User: The target is the antirestriction protein ArdR from Gammaproteobacteria, or possibly one domain of it. What site does this antibody Fv address?

Target: MKAIVTIAQLIEALRSTAAKWRAGNQEHREGVVLVWDGEVYGWKNELRDPDSERPSAYALDKAGLIFRAEGGDDYNGAKAWVAVDPDTQ

Starting design: VH: EVQLVQSGAEVKKPGSSVKVSCKASGGTFSDGDISWVRQAPGQGLEWMGVINPAAGITNYAQKFQGRVTITADESTSTAYMELSSLRSEDTAVYYCARSNPKTRRNGFLYWGQGTLVTVSS VL: NFMLTQPHSVSESPGKTVTISCTRSSGSIGSSYVQWYQQRPGSAPTTVIYEEGIRPSGVPDRFSGSIDSSSNSASLTISGLKTEDEADYYCQSYDKSVDSYVFGGGTKLTVL

Computed backbone of the complex, before any changes:
Amino acid sequence: MKAIVTIAQLIEALRSTAAKWRAGNQEHREGVVLVWDGEVYGWKNELRDPDSERPSAYALDKAGLIFRAEGGDDYNGAKAWVAVDPDTQ
Amino acid sequence: EVQLVQSGAEVKKPGSSVKVSCKASGGTFSDGDISWVRQAPGQGLEWMGVINPAAGITNYAQKFQGRVTITADESTSTAYMELSSLRSEDTAVYYCARSNPKTRRNGFLYWGQGTLVTVSS
Amino acid sequence: NFMLTQPHSVSESPGKTVTISCTRSSGSIGSSYVQWYQQRPGSAPTTVIYEEGIRPSGVPDRFSGSIDSSSNSASLTISGLKTEDEADYYCQSYDKSVDSYVFGGGTKLTVL
Repeated sequence: MKAIVTIAQLIEALRSTAAKWRAGNQEHREGVVLVWDGEVYGWKNELRDPDSERPSAYALDKAGLIFRAEGGDDYNGAKAWVAVDPDTQ
Repeated sequence: EVQLVQSGAEVKKPGSSVKVSCKASGGTFSDGDISWVRQAPGQGLEWMGVINPAAGITNYAQKFQGRVTITADESTSTAYMELSSLRSEDTAVYYCARSNPKTRRNGFLYWGQGTLVTVSS
Repeated sequence: NFMLTQPHSVSESPGKTVTISCTRSSGSIGSSYVQWYQQRPGSAPTTVIYEEGIRPSGVPDRFSGSIDSSSNSASLTISGLKTEDEADYYCQSYDKSVDSYVFGGGTKLTVL
């Protein structure tokens, strides 16, 4: 049975997932970790080129700041990176 | 684990056609694109085309337009590549390759074992 | 339409580190992900790096991928070289303008 995930639970899960990946990939301490459906699928040296990602993919920087790929579609990729602020949601 | 098993080697005459199969197991067949990549003896990798199995949408490299047909059969979890009007330059190992379904069309995570097609008169 | 250029061959001793470059001719290297494939003689390619920096399951952590915007290139770095790493290595990226996959010409790695 799957629970409905709150924004706070999503943010915590994303941060935990990214931190676990970075612990095993210490050559990639900088940049952003890319997460889809709760799994790391990519890494970039910096937050850039949102059109490389599907809309609703997440990026997490080394400080745990979270960005969501927004706009566009799966074929063309996303239009922008938009910060996910735990205090506004 | 995703596995891709291809049909056996073929010897063909110039002017004929060849149809190579690629049976996928593991994961969901319609989740992600399947590409065909060939490698002539002593040469590098050359992309031929791709199919999205769910939609049946294909895209072919310009070099192979008009000679290559890529199809997929979800009921058997099998993709096919047919190359027509064969010439000696088509002698190569033909690979199927599959992307990660969680991402956009970027590249290949899984590879078939390859199928040698020899075209000789 | 862009090309990916790799050195024809590289060599290095066991235990050392080698870097194989992959330079994009036009447009930014970062606009599409770069993958790296290993191919031992007589064998099918296997994926050693995908999505710029991810190692598929079973790939040793001594393999790593990176890009460099200033040289418009990607790099595969293999540390702690082993004789089993002797293979051909191909980079690959996706060209969104024509919806096609572009391979580099391949690099033969010799471990002496």

Model: The site spans strands carrying Trp36, Tyr41 and Trp43, a helix bearing Trp21, and loops that include Arg48, Asp51 to Arg54, and Asp73 to Gly77. Numbering is sequential along each chain, with no antibody scheme. Every structure and every effect on binding here comes from computation, not experiment.

User: With the start as the working design, what does light-chain K96H do in the first trial?

Model: Predicted affinity is much lower. Lys96, in CDR-L3, forms a salt bridge with target Asp51. Histidine is shorter and mostly neutral, so it probably cannot keep that pairing, though the variant has no reliable structure to confirm this.

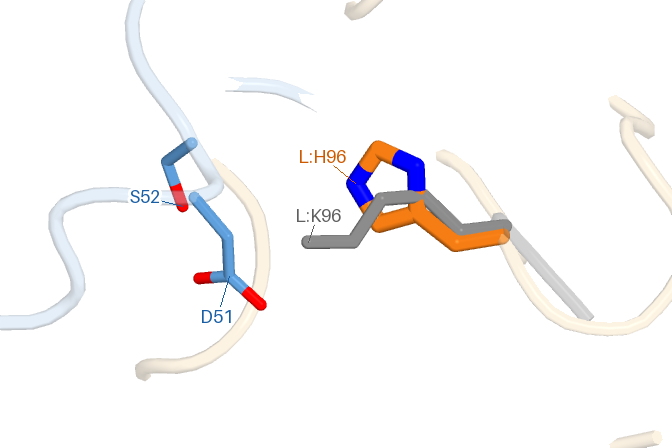
Light-chain K96H is shown near target Asp51 and Ser52, with the old side chain gray, the new one orange and target residues blue. Dashes in these pictures mark polar contacts in a single prediction; the discussion ignores those that don't recur across predictions.

User: What about light-chain G53T?

Model: It reduces predicted binding. Gly53, in CDR-L2, only grazes target Trp21, His28 and Trp43. Threonine's placement is uncertain, but its branched side chain may crowd this spot or strain the loop.

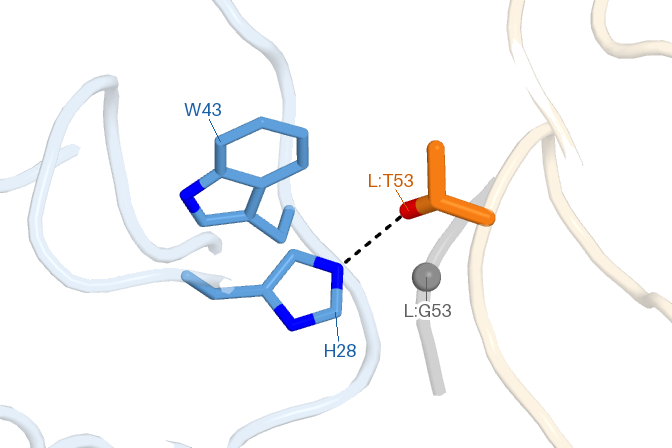
Light-chain G53T appears with target His28 and Trp43.

User: And heavy-chain R105E with light-chain I54H?

Model: Predicted binding is sharply reduced. Arg105 in CDR-H3 rests against target Tyr75, while Ile54 in CDR-L2 covers target Trp21, Tyr41 and Gly42. Either the charge reversal or a polar ring on that hydrophobic patch could hurt, but the complex is too uncertain to say, and the trial does not separate them.

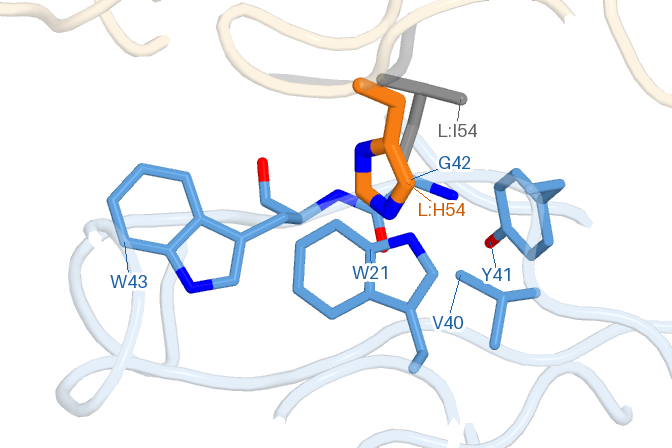
Light-chain I54H is laid onto the earlier design's pose beside target Trp21 and Tyr41.

User: How does heavy-chain R105S fare alone?

Model: Predicted affinity is lower. No dependable pose emerges, but serine is probably too short to lie against target Tyr75 as arginine does.

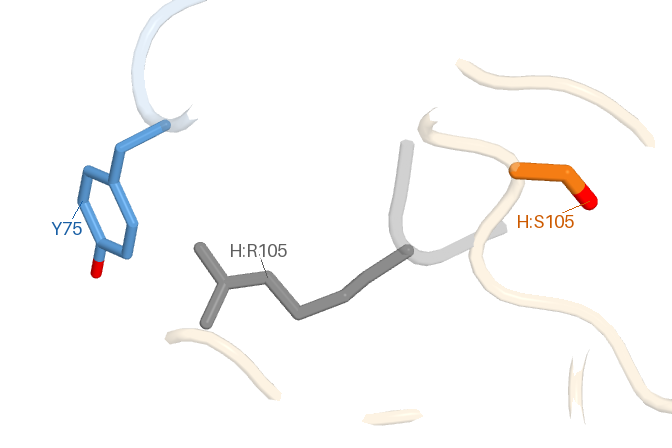
Heavy-chain R105S is overlaid on the earlier design's pose near target Tyr75.

User: What follows from heavy-chain T103S?

Model: Predicted binding is essentially unchanged, and the working design keeps threonine. Both residues contact target Tyr41 from CDR-H3, suggesting that threonine's methyl group adds little. Among the shifts elsewhere, heavy-chain Pro101 gains a backbone hydrogen bond to target Arg54, and light-chain Tyr33 loses contact with target Leu34.

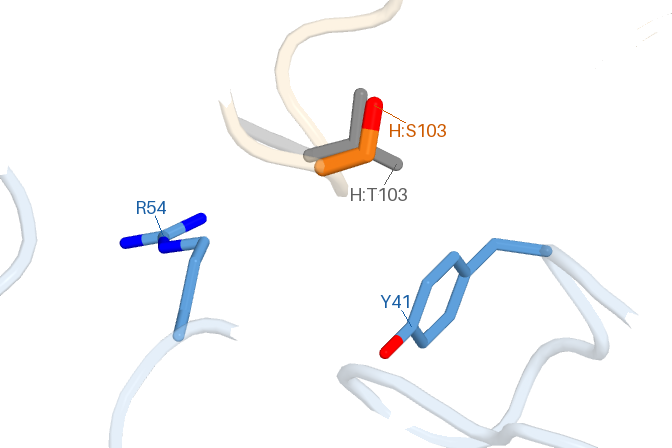
Heavy-chain T103S is drawn with target Tyr41 and Arg54.

User: And light-chain E52D?

Model: This replacement lowers predicted affinity. Glu52 in CDR-L2 lies along target Trp43 and Lys44 and forms a salt bridge with target Arg48. Aspartate keeps the charge but is one carbon shorter, so reach may matter, although its contacts cannot be assigned.

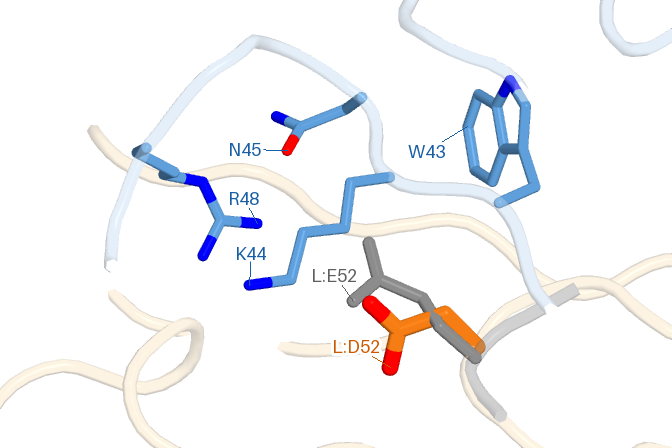
Light-chain E52D appears with target Trp43, Lys44 and Arg48.

User: What does light-chain Y33W do?

Model: Predicted binding is greatly reduced. Tyr33 in CDR-L1 sits against target Leu34, Lys44 and Glu53 and hydrogen-bonds to that glutamate. Tryptophan is not reliably placed; its larger ring may fit poorly, and it lacks tyrosine's hydroxyl.

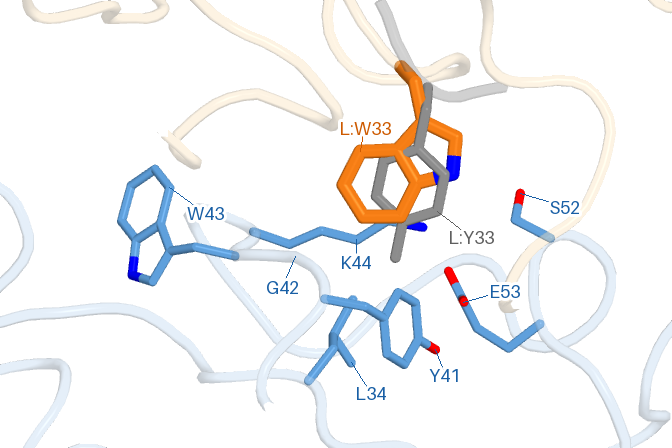
Light-chain Y33W is shown among target Leu34, Lys44 and Glu53.

User: How about heavy-chain T103R with light-chain S31M?

Model: The pair gives much lower predicted affinity. In the working design, Thr103 touches target Tyr41, and the backbone of Ser31 in CDR-L1 hydrogen-bonds to target Ser52. Both replacements add bulk that could disturb the fit, but there is no trustworthy pose, and this trial cannot single out either.

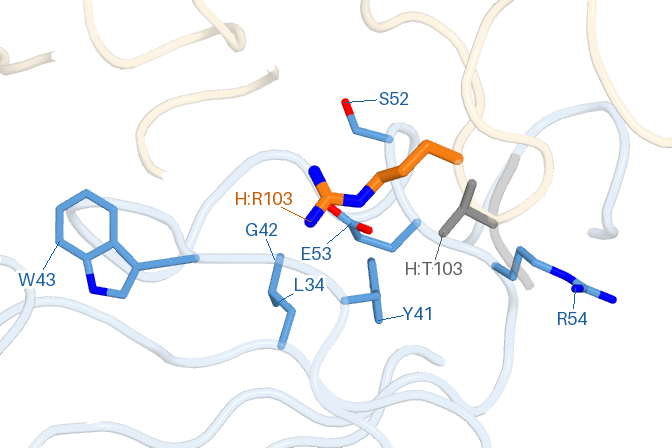
Heavy-chain T103R appears with target Tyr41, Glu53 and Arg54.

User: And light-chain I54M?

Model: Predicted binding is improved, and Met54 enters the working design. It keeps isoleucine's contacts with target Trp21, Tyr41 and Gly42 and adds Val40. A longer, flexible hydrophobic side chain seems to cover this patch more fully.

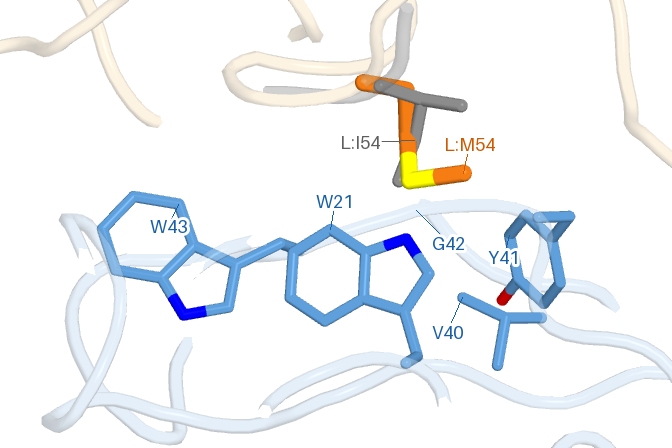
Light-chain I54M is drawn with target Trp21, Val40, Tyr41 and Gly42.

User: What does heavy-chain T103R do by itself?

Model: Predicted affinity is far lower, so this replacement could account for the earlier loss alongside light-chain S31M. Threonine fits against target Tyr41. Arginine's position is unresolved, but it may be too large here or be repelled by target Arg54.

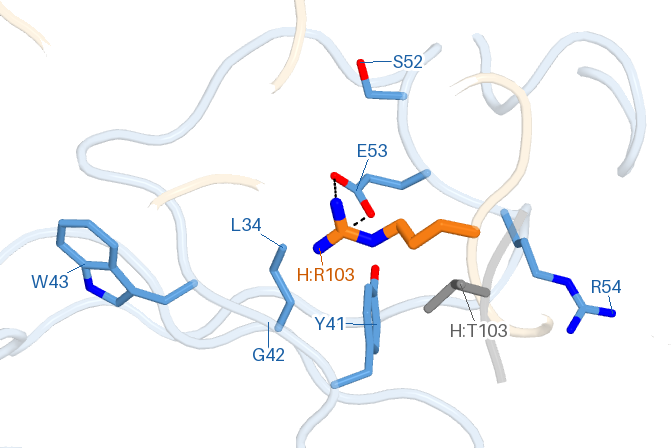
Heavy-chain T103R is shown near target Tyr41, Glu53 and Arg54.

User: What about heavy-chain T103G/N106G?

Model: Predicted affinity is much higher, and both glycines join the working design. Gly103 only brushes target Tyr41 and Arg54, and position 106 has no steady target contact before or after. Elsewhere, heavy-chain Arg104 gains packing against target Ser52 and Asn76, and light-chain Glu51 against target Gly42. The glycines may let CDR-H3 settle more closely, though neither can be credited alone.

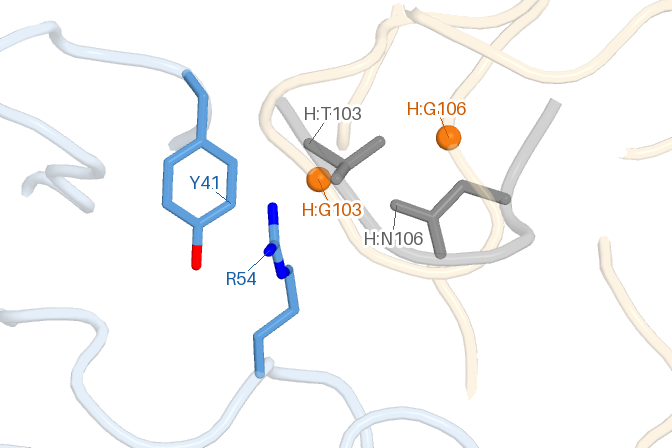
Heavy-chain T103G/N106G appears with target Tyr41 and Arg54.

User: And heavy-chain R104Y?

Model: It improves predicted binding and is carried forward. Arginine hydrogen-bonds to the target backbone at Asp51, Asp74 and Tyr75. Tyrosine does so at Asp74, Tyr75 and Gly77, while still lying against target Ser52, Glu53 and Arg54. A rigid ring with a polar tip seems to suit the space between these loops.

Heavy-chain Lys102 also gains a salt bridge to target Asp37 and a backbone hydrogen bond to target Arg54, while leaving target Tyr41. Light-chain Ser31 loses its bond to target Ser52, and light-chain Lys96 its salt bridge to target Asp51.

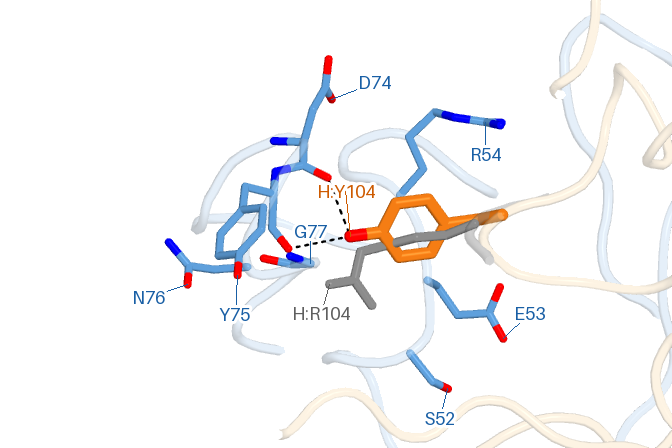
Heavy-chain R104Y is shown with target Ser52 to Arg54 and Asp74 to Gly77.

User: How does heavy-chain Y104F with light-chain G30V compare?

Model: Predicted binding is strongly reduced. Phenylalanine still touches target Ser52, Glu53 and Gly77 but makes none of tyrosine's hydrogen bonds. Val30 in CDR-L1 keeps glycine's backbone bond to target Arg48 and adds packing there. The missing hydroxyl is a plausible cause, though valine may contribute.

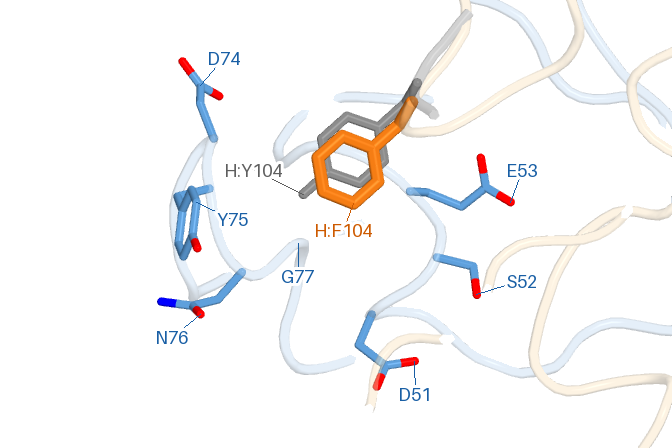
Heavy-chain Y104F is drawn with target Glu53, Asp74, Tyr75 and Gly77.

User: And heavy-chain Y104A?

Model: Here predicted affinity is far lower. Of tyrosine's contacts, alanine retains only target Glu53, and heavy-chain Lys102 shifts from target Asp37 and Arg54 toward Glu39 and Tyr41. A methyl group apparently cannot bridge the two target loops.

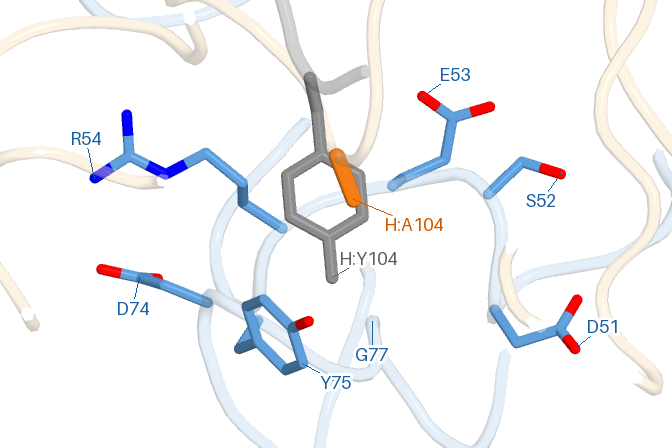
Heavy-chain Y104A appears with target Glu53, Arg54 and Asp74.

User: What happens with heavy-chain N100W and light-chain S31Y?

Model: Together they greatly reduce predicted binding. Position 100 in CDR-H3 hardly meets target Tyr41 with either residue, and Tyr31 makes a backbone bond to target Ser52, which serine only grazes. These local contacts do not explain the loss. It may reflect a wider shift, since heavy-chain Tyr104 and light-chain Glu51 lose their hydrogen bonds to target Tyr75 and Trp43, respectively.

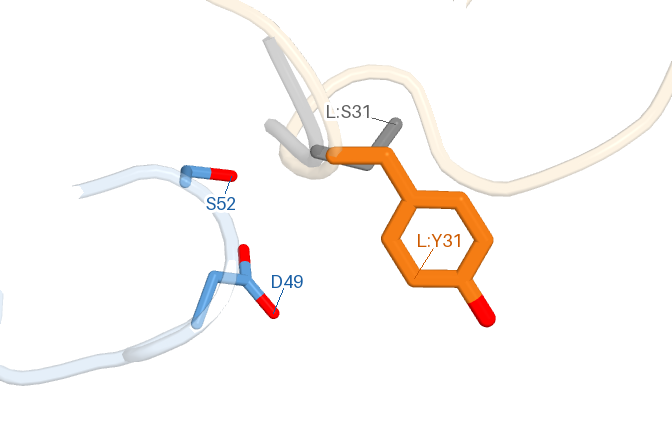
Light-chain S31Y is shown beside target Asp49 and Ser52.

User: What about heavy-chain Y104H with light-chain E52Y?

Model: Predicted affinity is much lower. The new contacts are uncertain, but histidine may fall short of the target backbone that Tyr104 reaches, and tyrosine cannot replace Glu52's salt bridge to target Arg48. Their separate effects are unknown.

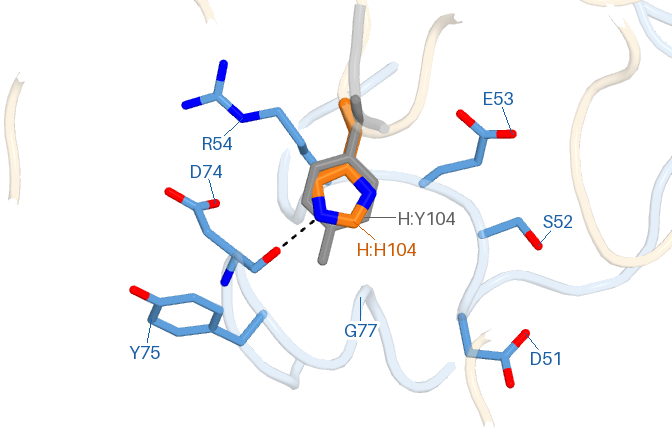
Heavy-chain Y104H is drawn with target Glu53, Asp74, Tyr75 and Gly77.

User: And light-chain E52Q?

Model: Predicted binding is heavily reduced. Glu52 pairs with target Arg48 and, in this working design, also hydrogen-bonds to the backbone of target Asn45. Glutamine has similar length but no charge, which suggests that the charge matters, although no reliable pose supports that reading.

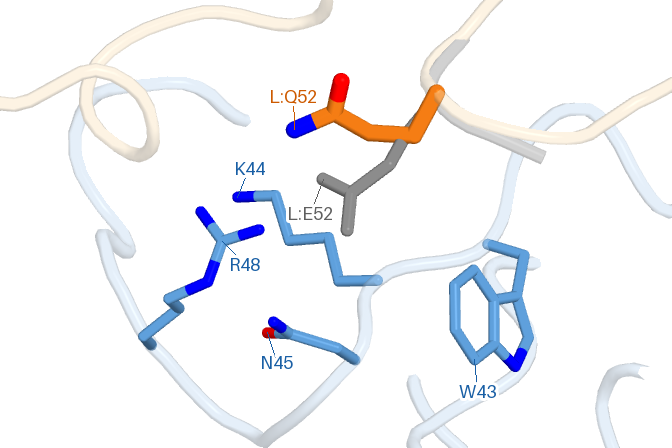
Light-chain E52Q is superimposed on the earlier design's pose near target Asn45 and Arg48.

User: Which design is best overall?

Model: The one carrying heavy-chain T103G/R104Y/N106G and light-chain I54M. Its predicted affinity is much higher than the start's, and its interface is confidently modelled.

Final design: VH: EVQLVQSGAEVKKPGSSVKVSCKASGGTFSDGDISWVRQAPGQGLEWMGVINPAAGITNYAQKFQGRVTITADESTSTAYMELSSLRSEDTAVYYCARSNPKGYRGGFLYWGQGTLVTVSS VL: NFMLTQPHSVSESPGKTVTISCTRSSGSIGSSYVQWYQQRPGSAPTTVIYEEGMRPSGVPDRFSGSIDSSSNSASLTISGLKTEDEADYYCQSYDKSVDSYVFGGGTKLTVL

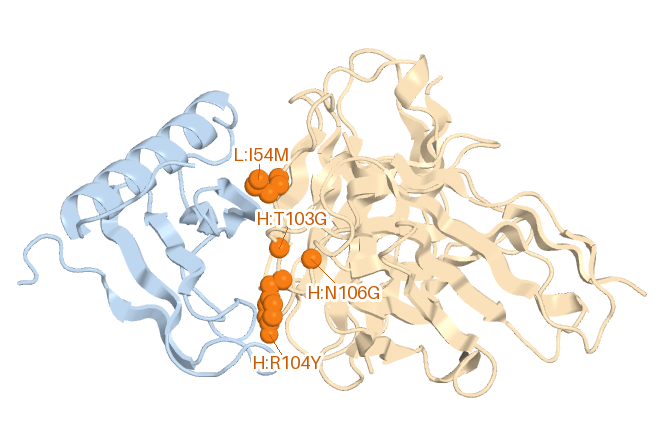
The final complex shows the target in pale blue and the binder in pale orange, with side chains that differ from the start as orange spheres.

User: What does this target want from a binder?

Model: On the heavy chain, the predictions favor tyrosine at 104, lying against target Ser52 to Arg54 and hydrogen-bonding to the backbone around target Tyr75. They favor glycines at 103 and 106 as a pair, and Arg105 beside target Tyr75, with Lys102 meeting target Asp37.

On the light chain, they favor a flexible hydrophobic Met54 over target Trp21 and Val40 to Gly42, and Glu52, with both the charge and the reach for target Arg48. Tyr33, Gly53 and Lys96 each outperform the one alternative tried.

The predictions argue against arginine at heavy-chain 103, stripping the ring or probably the hydroxyl from heavy-chain 104, shortening or neutralizing light-chain Glu52, and adding bulk at light-chain 33 or 53.